# Design review: an antibody Fv against UDP-N-acetylglucosamine kinase

The starting design is an antibody Fv modelled against a largely helical face of UDP-N-acetylglucosamine kinase from Lactobacillus helveticus. Every structure and outcome here is computed, with nothing measured at the bench.

Target: MPILYIFAGVNGAGKSTLTQSQFNKVITYKVNADEISRRNGWDWHDDSKNLSAMRIARNELQEHLERRETCSFETTLAAHAKTYMKILNYAKNKGFKLYLLYVGLSSAELAIKRVKSRVTNGGHGVTEKMIIKRYDRSLNMLYELISEFDFVSLYDNSGDSLVRIYQRIGNM

Starting design: VH: QITLKESGPTLVKPTQTLTLTCTFSGFSFATGFPRVSWIRQPPGKALEWLASIYGVDYKYYNPSLKSRLTVTKDTSKNQVVLTMTNMDPVDTATYYCARVRFGRFAYWGQGTLVTVSS VL: DIQMTQSPSSLSTSVGDRVTITCRASQDIYIALAWYQQKPGKAPKLLIYDADDLQSGVASRFSGSGSGTDFTFTISSLQPEDVATYFCQQYDDTPRTFGQGTKLEIK

A model of the two together, with the target as the first chain:
Amino acid sequence: MPILYIFAGVNGAGKSTLTQSQFNKVITYKVNADEISRRNGWDWHDDSKNLSAMRIARNELQEHLERRETCSFETTLAAHAKTYMKILNYAKNKGFKLYLLYVGLSSAELAIKRVKSRVTNGGHGVTEKMIIKRYDRSLNMLYELISEFDFVSLYDNSGDSLVRIYQRIGNM
Amino acid sequence: QITLKESGPTLVKPTQTLTLTCTFSGFSFATGFPRVSWIRQPPGKALEWLASIYGVDYKYYNPSLKSRLTVTKDTSKNQVVLTMTNMDPVDTATYYCARVRFGRFAYWGQGTLVTVSS
Amino acid sequence: DIQMTQSPSSLSTSVGDRVTITCRASQDIYIALAWYQQKPGKAPKLLIYDADDLQSGVASRFSGSGSGTDFTFTISSLQPEDVATYFCQQYDDTPRTFGQGTKLEIK
């Protein structure tokens, strides 16, 4: 049974802590637009390259879903609902189980601080304006899409460590 | 099915604190992640979003009013409470609570008119 | 904040007529736009979301179109029960903001 893992959370939330932990060893195909930019040496300030990276990532995901290959997709969950519903419905039609792992923060201000620290340490950056916009969109989308998944884990990373605050297995 | 109802005082004096309660049915904070918002409408004017509270205790306020607003929830009673400090005659409005779906307001309470005058 | 501007502010027309109301956003909101109907003394009712999707239980004479900054709401054949004020609302960004409304009356 193929699985689509959605690793979600705003920029700066710490999604990589999850993706580089226990799941890294079991997921062969990982789709991440920021990694595509990094591999190509693209400047995260360049909007045209960021859009190209996102397009490449979506094409890679589509290929894995078509081939029924277990894969992960990292996202802020801040795009429009139709985008996510197309992905999820297509994956369901291909027989995938859907797993959501979401990392949240207590405020957009904390997300801004975390992204600034990440850029200082050589990571991919995002503008403050975009962080604030995505924070609200991401939470709205989480609460609307959560019922579409077969497995859900929600985490809070506001403190010094990642804390699981909710888990649902199946429709119970 | 899904219903919401606002309750609280209909008359408040300037400088007083307004407390409104939204009681809802057809969904629950105990078994899901519903989002509830407060919106107001001054007589003859546009609607204004005030605040939202999410099922996992995330709260979000209109920046223009943030210093005056507090929203809380009572999961066991299926209630959301709005508190607004330092009321002024310009705050006279019908106050609504609504269930949010993807950023839009799918289900509304009937509203309660709050008049602020001496 | 994203400003939403509706036109016209009021409209008087006959039963059976086609009604058109427009809404303009101060910046690109893609399709994150809803239309509401509000009758006197009543709460708003959601009619259209995502610019052109009809809410469940809403009559097919109501429709919406547009993307970006310019949006249109249409009643294909006005009925007596459609007398109300109509509002657009954007949900692309916070704070959520509404148009000032269009009051629709029958001649």

Binder residues are labelled HC (heavy chain) or LC (light chain), and unlabelled residues belong to the target. Numbering runs sequentially along each chain.

HC F102, in CDR-H3, lies against A81, M141, E144 and L145. HC R35 and HC R101 form salt bridges with E144, while HC F33, HC Y54 and HC V56 gather around Y143. The light chain covers H80 and K82 with CDR-L1 and CDR-L2, and K133 and R137 with CDR-L3.

Each mutant is built on and compared with the reference, the best design so far.

## 1. LC Y30K

With LC Y30K, the binder's predicted hold on the target loosens. The CDR-L1 tyrosine rests against H80, whereas the mutant cannot be placed reliably. A flexible, charged lysine is probably a poor substitute for a ring beside the histidine.

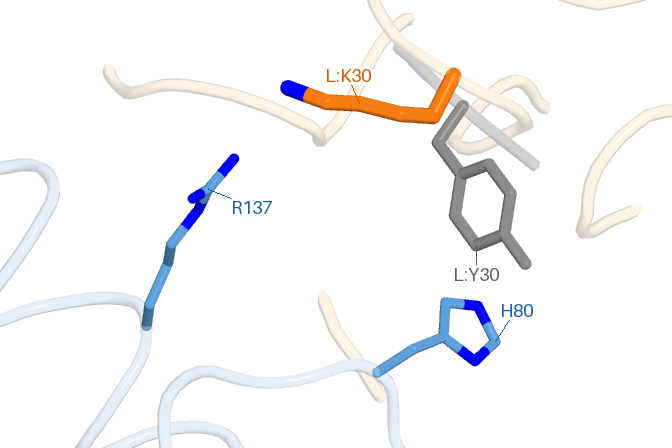
LC Y30K, with the old side chain in gray, the new one in orange, and target H80 and R137 in blue. Throughout, dashed lines are the polar contacts of just the one model drawn; only those that persist from model to model count as bonds in the text.

## 2. HC F102H

Our calculations indicate that HC F102H disfavors complex formation. Phenylalanine occupies a mostly nonpolar patch lined by A81, M141 and L145. The mutant has no dependable pose, but burying a smaller, polar ring there is plausibly costly.

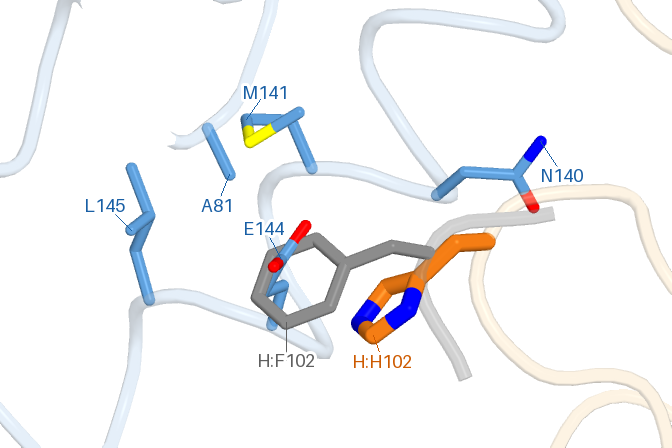
HC F102H among target A81, M141, E144 and L145.

## 3. HC F33T and LC D50G/D52L

HC F33T with LC D50G/D52L probably impairs binding, according to the model. In the reference, HC F33 touches Y143, I146 and Y166, LC D50 hydrogen-bonds to H80, and LC D52 grazes K82. The mutant's placement is uncertain, and no single mutation can be blamed.

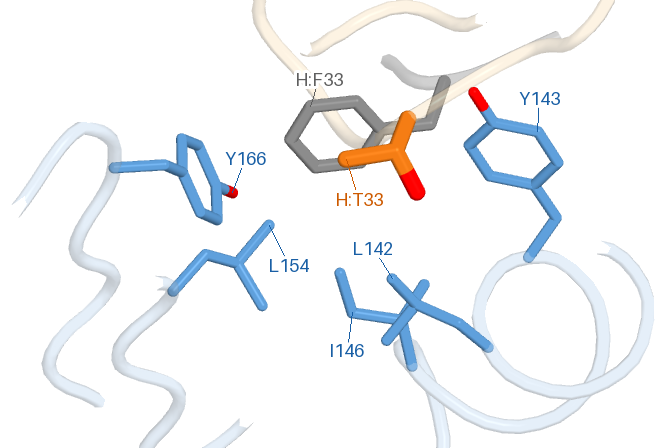
HC F33T with target Y143, I146 and Y166.

## 4. LC D50Q

In summary, LC D50Q is a predicted setback. The CDR-L2 aspartate hydrogen-bonds to H80 and lies against K82. No clear pose emerges with glutamine, whose extra length and missing charge may both suit this spot poorly.

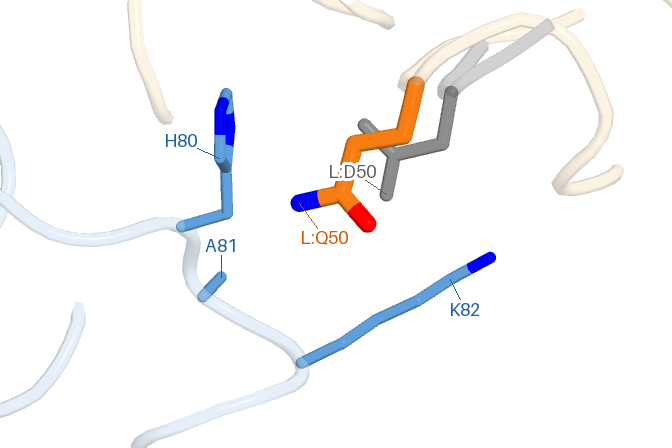
LC D50Q beside target H80, A81 and K82.

## 5. LC D53L

Between LC D53L and the reference, predicted binding favors the reference. This CDR-L2 aspartate forms a salt bridge with K82, which leucine cannot do. That is the likely cost, although the mutant's geometry is unresolved.

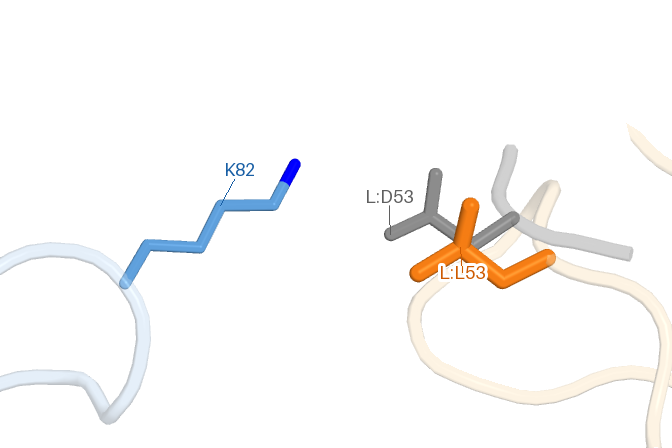
LC D53L with target K82.

## 6. HC F102R

Upon HC F102R, the complex is predicted to form less readily. Phenylalanine's seat against M141 and L145 gives way to an ill-defined pose. Together with the histidine result, this suggests that the patch prefers a hydrophobic side chain, despite the acidic E144 nearby.

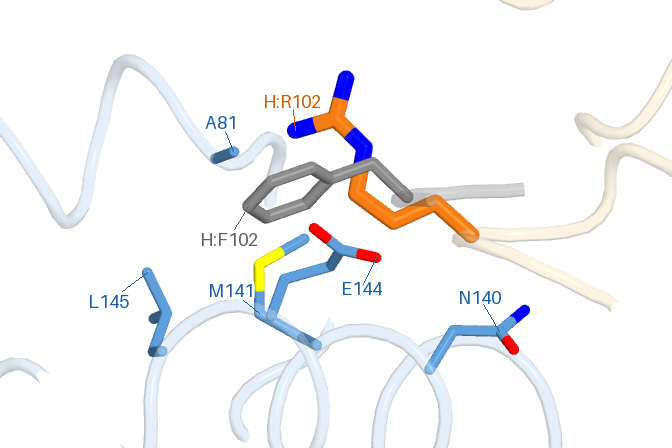
HC F102R among target A81, M141, E144 and L145.

## 7. HC R35E/F102H and LC I31L

With HC R35E/F102H and LC I31L, the modelled grip weakens. The mutations reverse a charge facing E144, put a polar ring in the nonpolar patch and reshape a contact with H80 and K82. No reliable pose results. HC F102H is unfavorable alone, so little can be inferred about the others.

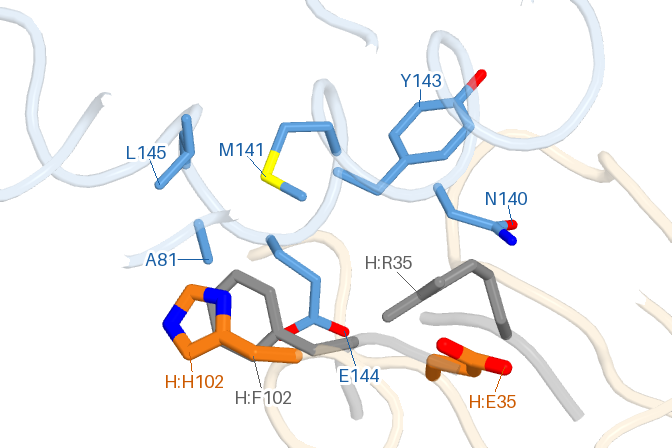
HC R35E/F102H with target N140, M141, E144 and L145.

## 8. HC R35L

Our calculations indicate that HC R35L favors complex formation, and this mutant becomes the reference. The CDR-H1 arginine hydrogen-bonds to N140 and pairs with E144, while leucine simply rests against N140. These contacts alone do not explain the gain. Possibly, accommodating a long, charged side chain here costs more than its polar bonds repay.

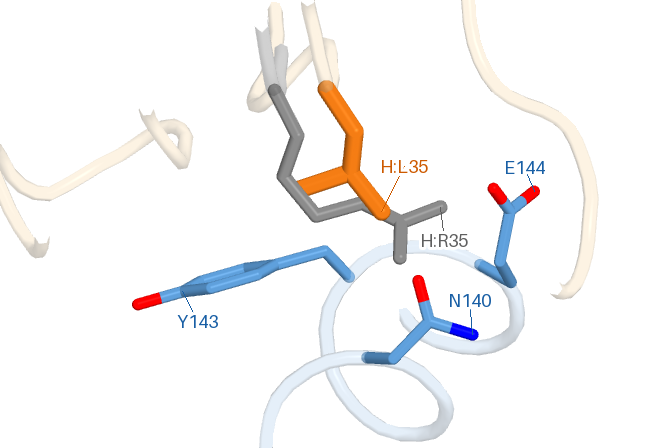
HC R35L near target N140, Y143 and E144.

## 9. HC Y60F and LC D92Y/R96W

HC Y60F with LC D92Y/R96W probably improves binding, as modelled, and all three carry forward. In CDR-L3, LC Y92 replaces salt bridges to K133 and R137 with packing against both, and still hydrogen-bonds to R137. LC R96W gives up a salt bridge to D136 without gaining a stable contact. HC Y60F moves a glancing touch from D136 to N140.

The pose also shifts: HC Y54 now hydrogen-bonds to E144, HC F102 reaches M85, and LC D93 pairs with R137. The benefit may lie in this reseating, and cannot be assigned to one mutation.

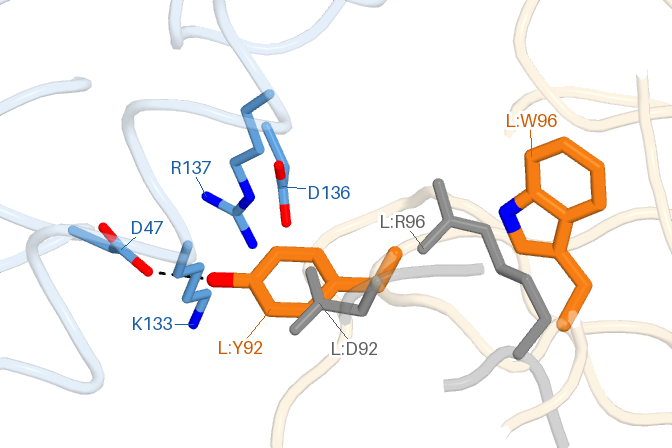
LC D92Y/R96W with target K133, D136 and R137.

## 10. LC D53Q

LC D53Q amounts to a computed setback. Glutamine loses the K82 salt bridge and finds no lasting partner. Packing of HC F102 against M85 and of LC D50 against H80 also disappears. Since both leucine and polar glutamine fall short here, the negative charge appears to matter.

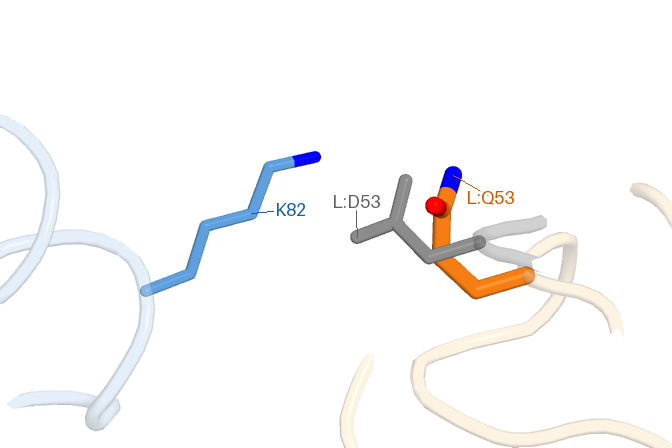
LC D53Q with target K82.

## 11. HC Y54L

Against HC Y54L, the reference has a large advantage in predicted binding. Leucine keeps this CDR-H2 position against Y143 but loses the hydrogen bond to E144. HC Y58 leaves Y143 and hydrogen-bonds to D136, while HC F102 loses M85. A short, branched side chain may be unable to span the site, unsettling other contacts.

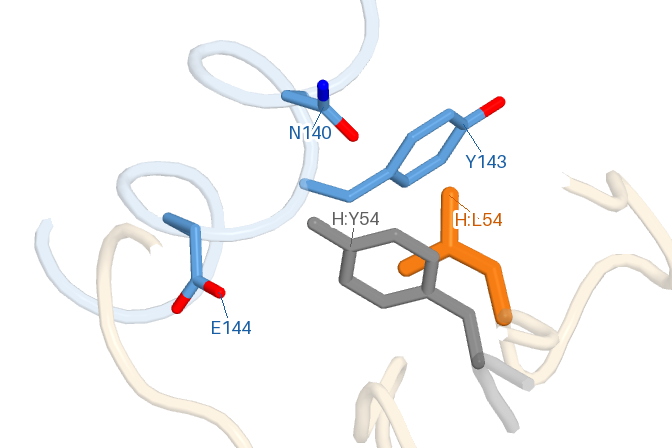
HC Y54L beside target N140, Y143 and E144.

## 12. HC Y54M/R101Y and LC I31Q

Upon HC Y54M/R101Y and LC I31Q, the complex is expected to form far less readily. In the reference, HC Y54 engages Y143 and E144, HC R101 now pairs with E148, and LC I31 touches H80. The mutant yields no trustworthy pose, and the three effects cannot be separated.

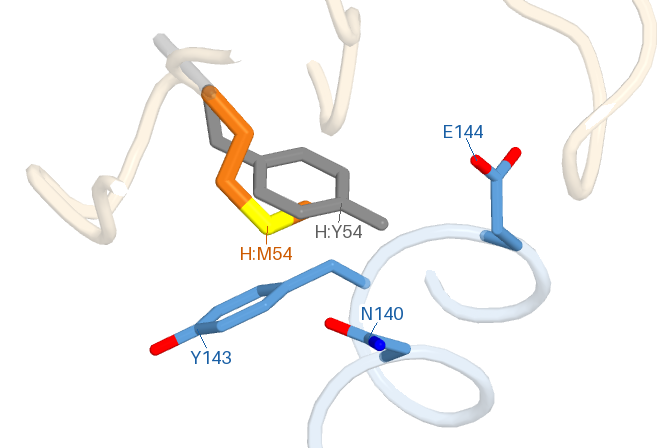
HC Y54M, overlaid on the reference pose, with target N140, Y143 and E144.

## 13. HC Y54F

With HC Y54F, the predicted hold is essentially unchanged, and the reference keeps tyrosine. Phenylalanine lacks the hydrogen bond to E144 but lies against N140, Y143 and E144. The hydroxyl thus seems dispensable, which points to shape or reach as leucine's problem.

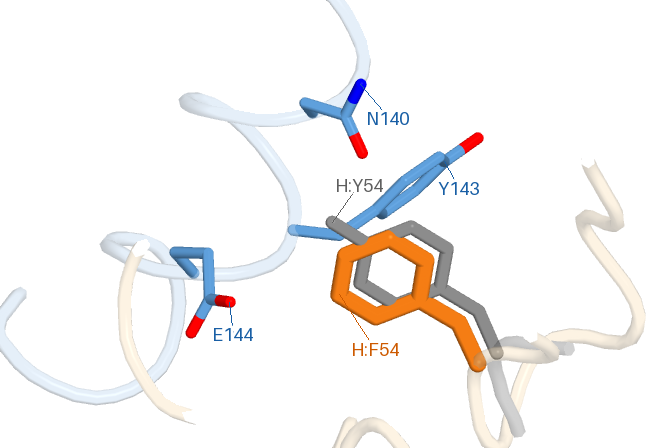
HC Y54F beside target N140, Y143 and E144.

## 14. LC Y30D

Our calculations indicate that LC Y30D strongly disfavors complex formation. Tyrosine sits against H80, which the short aspartate only brushes. Replacements of either charge fare worse here, so the ring's broad surface is probably what counts.

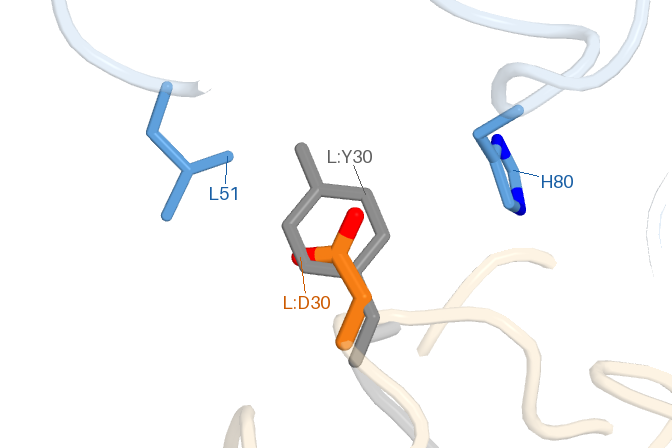
LC Y30D with target L51 and H80.

## 15. HC T31V

HC T31V probably makes little difference to computed binding, and is not kept. The CDR-H1 threonine has no persistent target contact. Valine meets M172, and HC R101 gains a hydrogen bond to the E144 backbone. Added contacts evidently need not improve a design.

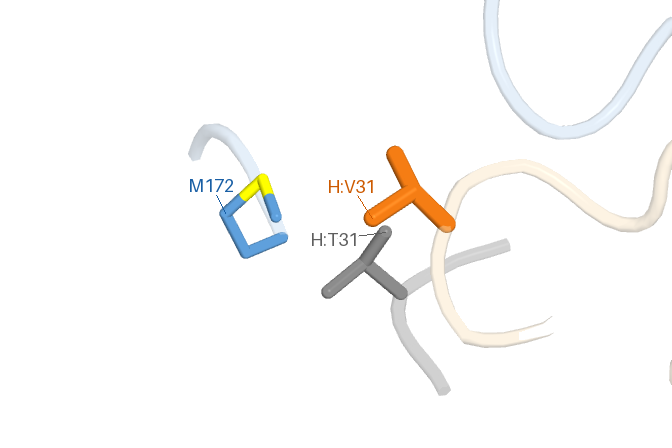
HC T31V with target M172.

## 16. HC Y54R

In summary, HC Y54R is a predicted improvement and enters the reference. Arginine preserves the packing against Y143, hydrogen-bonds to N140 and lies along E144, forming a salt bridge where tyrosine offers a hydrogen bond. HC Y58 also gains packing and a hydrogen bond at N140, and HC R101 bonds to the E144 backbone. Arginine plausibly combines the reach of the aromatic rings with a complementary charge.

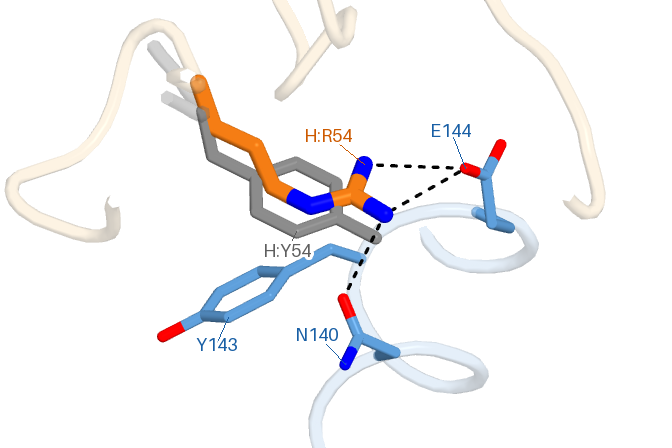
HC Y54R beside target N140, Y143 and E144.

## The resulting design and the target's preferences

The best design carries HC R35L/Y54R/Y60F and LC D92Y/R96W. Its predicted binding is far better than that of the start, though the interface is modelled with only moderate confidence.

Final design: VH: QITLKESGPTLVKPTQTLTLTCTFSGFSFATGFPLVSWIRQPPGKALEWLASIRGVDYKFYNPSLKSRLTVTKDTSKNQVVLTMTNMDPVDTATYYCARVRFGRFAYWGQGTLVTVSS VL: DIQMTQSPSSLSTSVGDRVTITCRASQDIYIALAWYQQKPGKAPKLLIYDADDLQSGVASRFSGSGSGTDFTFTISSLQPEDVATYFCQQYYDTPWTFGQGTKLEIK

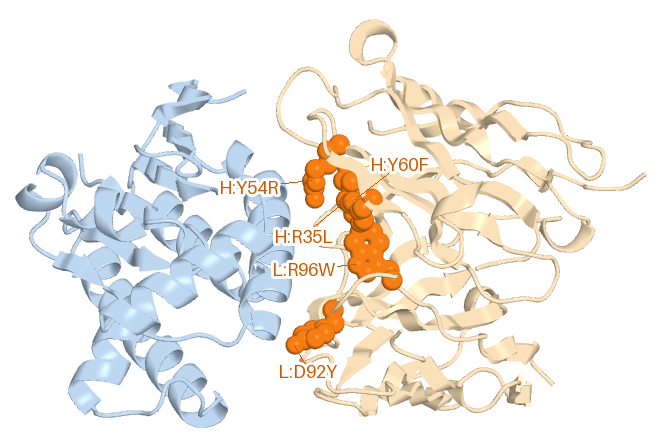
The final complex, with the target in pale blue, the binder in pale orange and side chains that differ from the start as orange spheres.

On the heavy chain, the predictions favor the hydrophobic ring of HC F102 against A81, M85, M141 and L145. HC position 54 does best with a side chain that reaches both Y143 and E144: tyrosine or phenylalanine serves, and arginine is preferred. Leucine is favored over arginine at HC position 35. HC F33, HC V56 and HC Y58 surround Y143, and HC R101 pairs with E148, though none is tested alone.

On the light chain, the predictions favor the ring of LC Y30 against H80, and the acids LC D50 and LC D53 facing H80 and K82. LC Y92 and LC D93 engage the basic patch around R137, an arrangement supported only as part of a combined change.

The changes to avoid, on this computed evidence, are polar or charged replacements for HC F102, leucine at HC position 54, a charge in place of LC Y30, and neutral replacements for LC D50 or LC D53.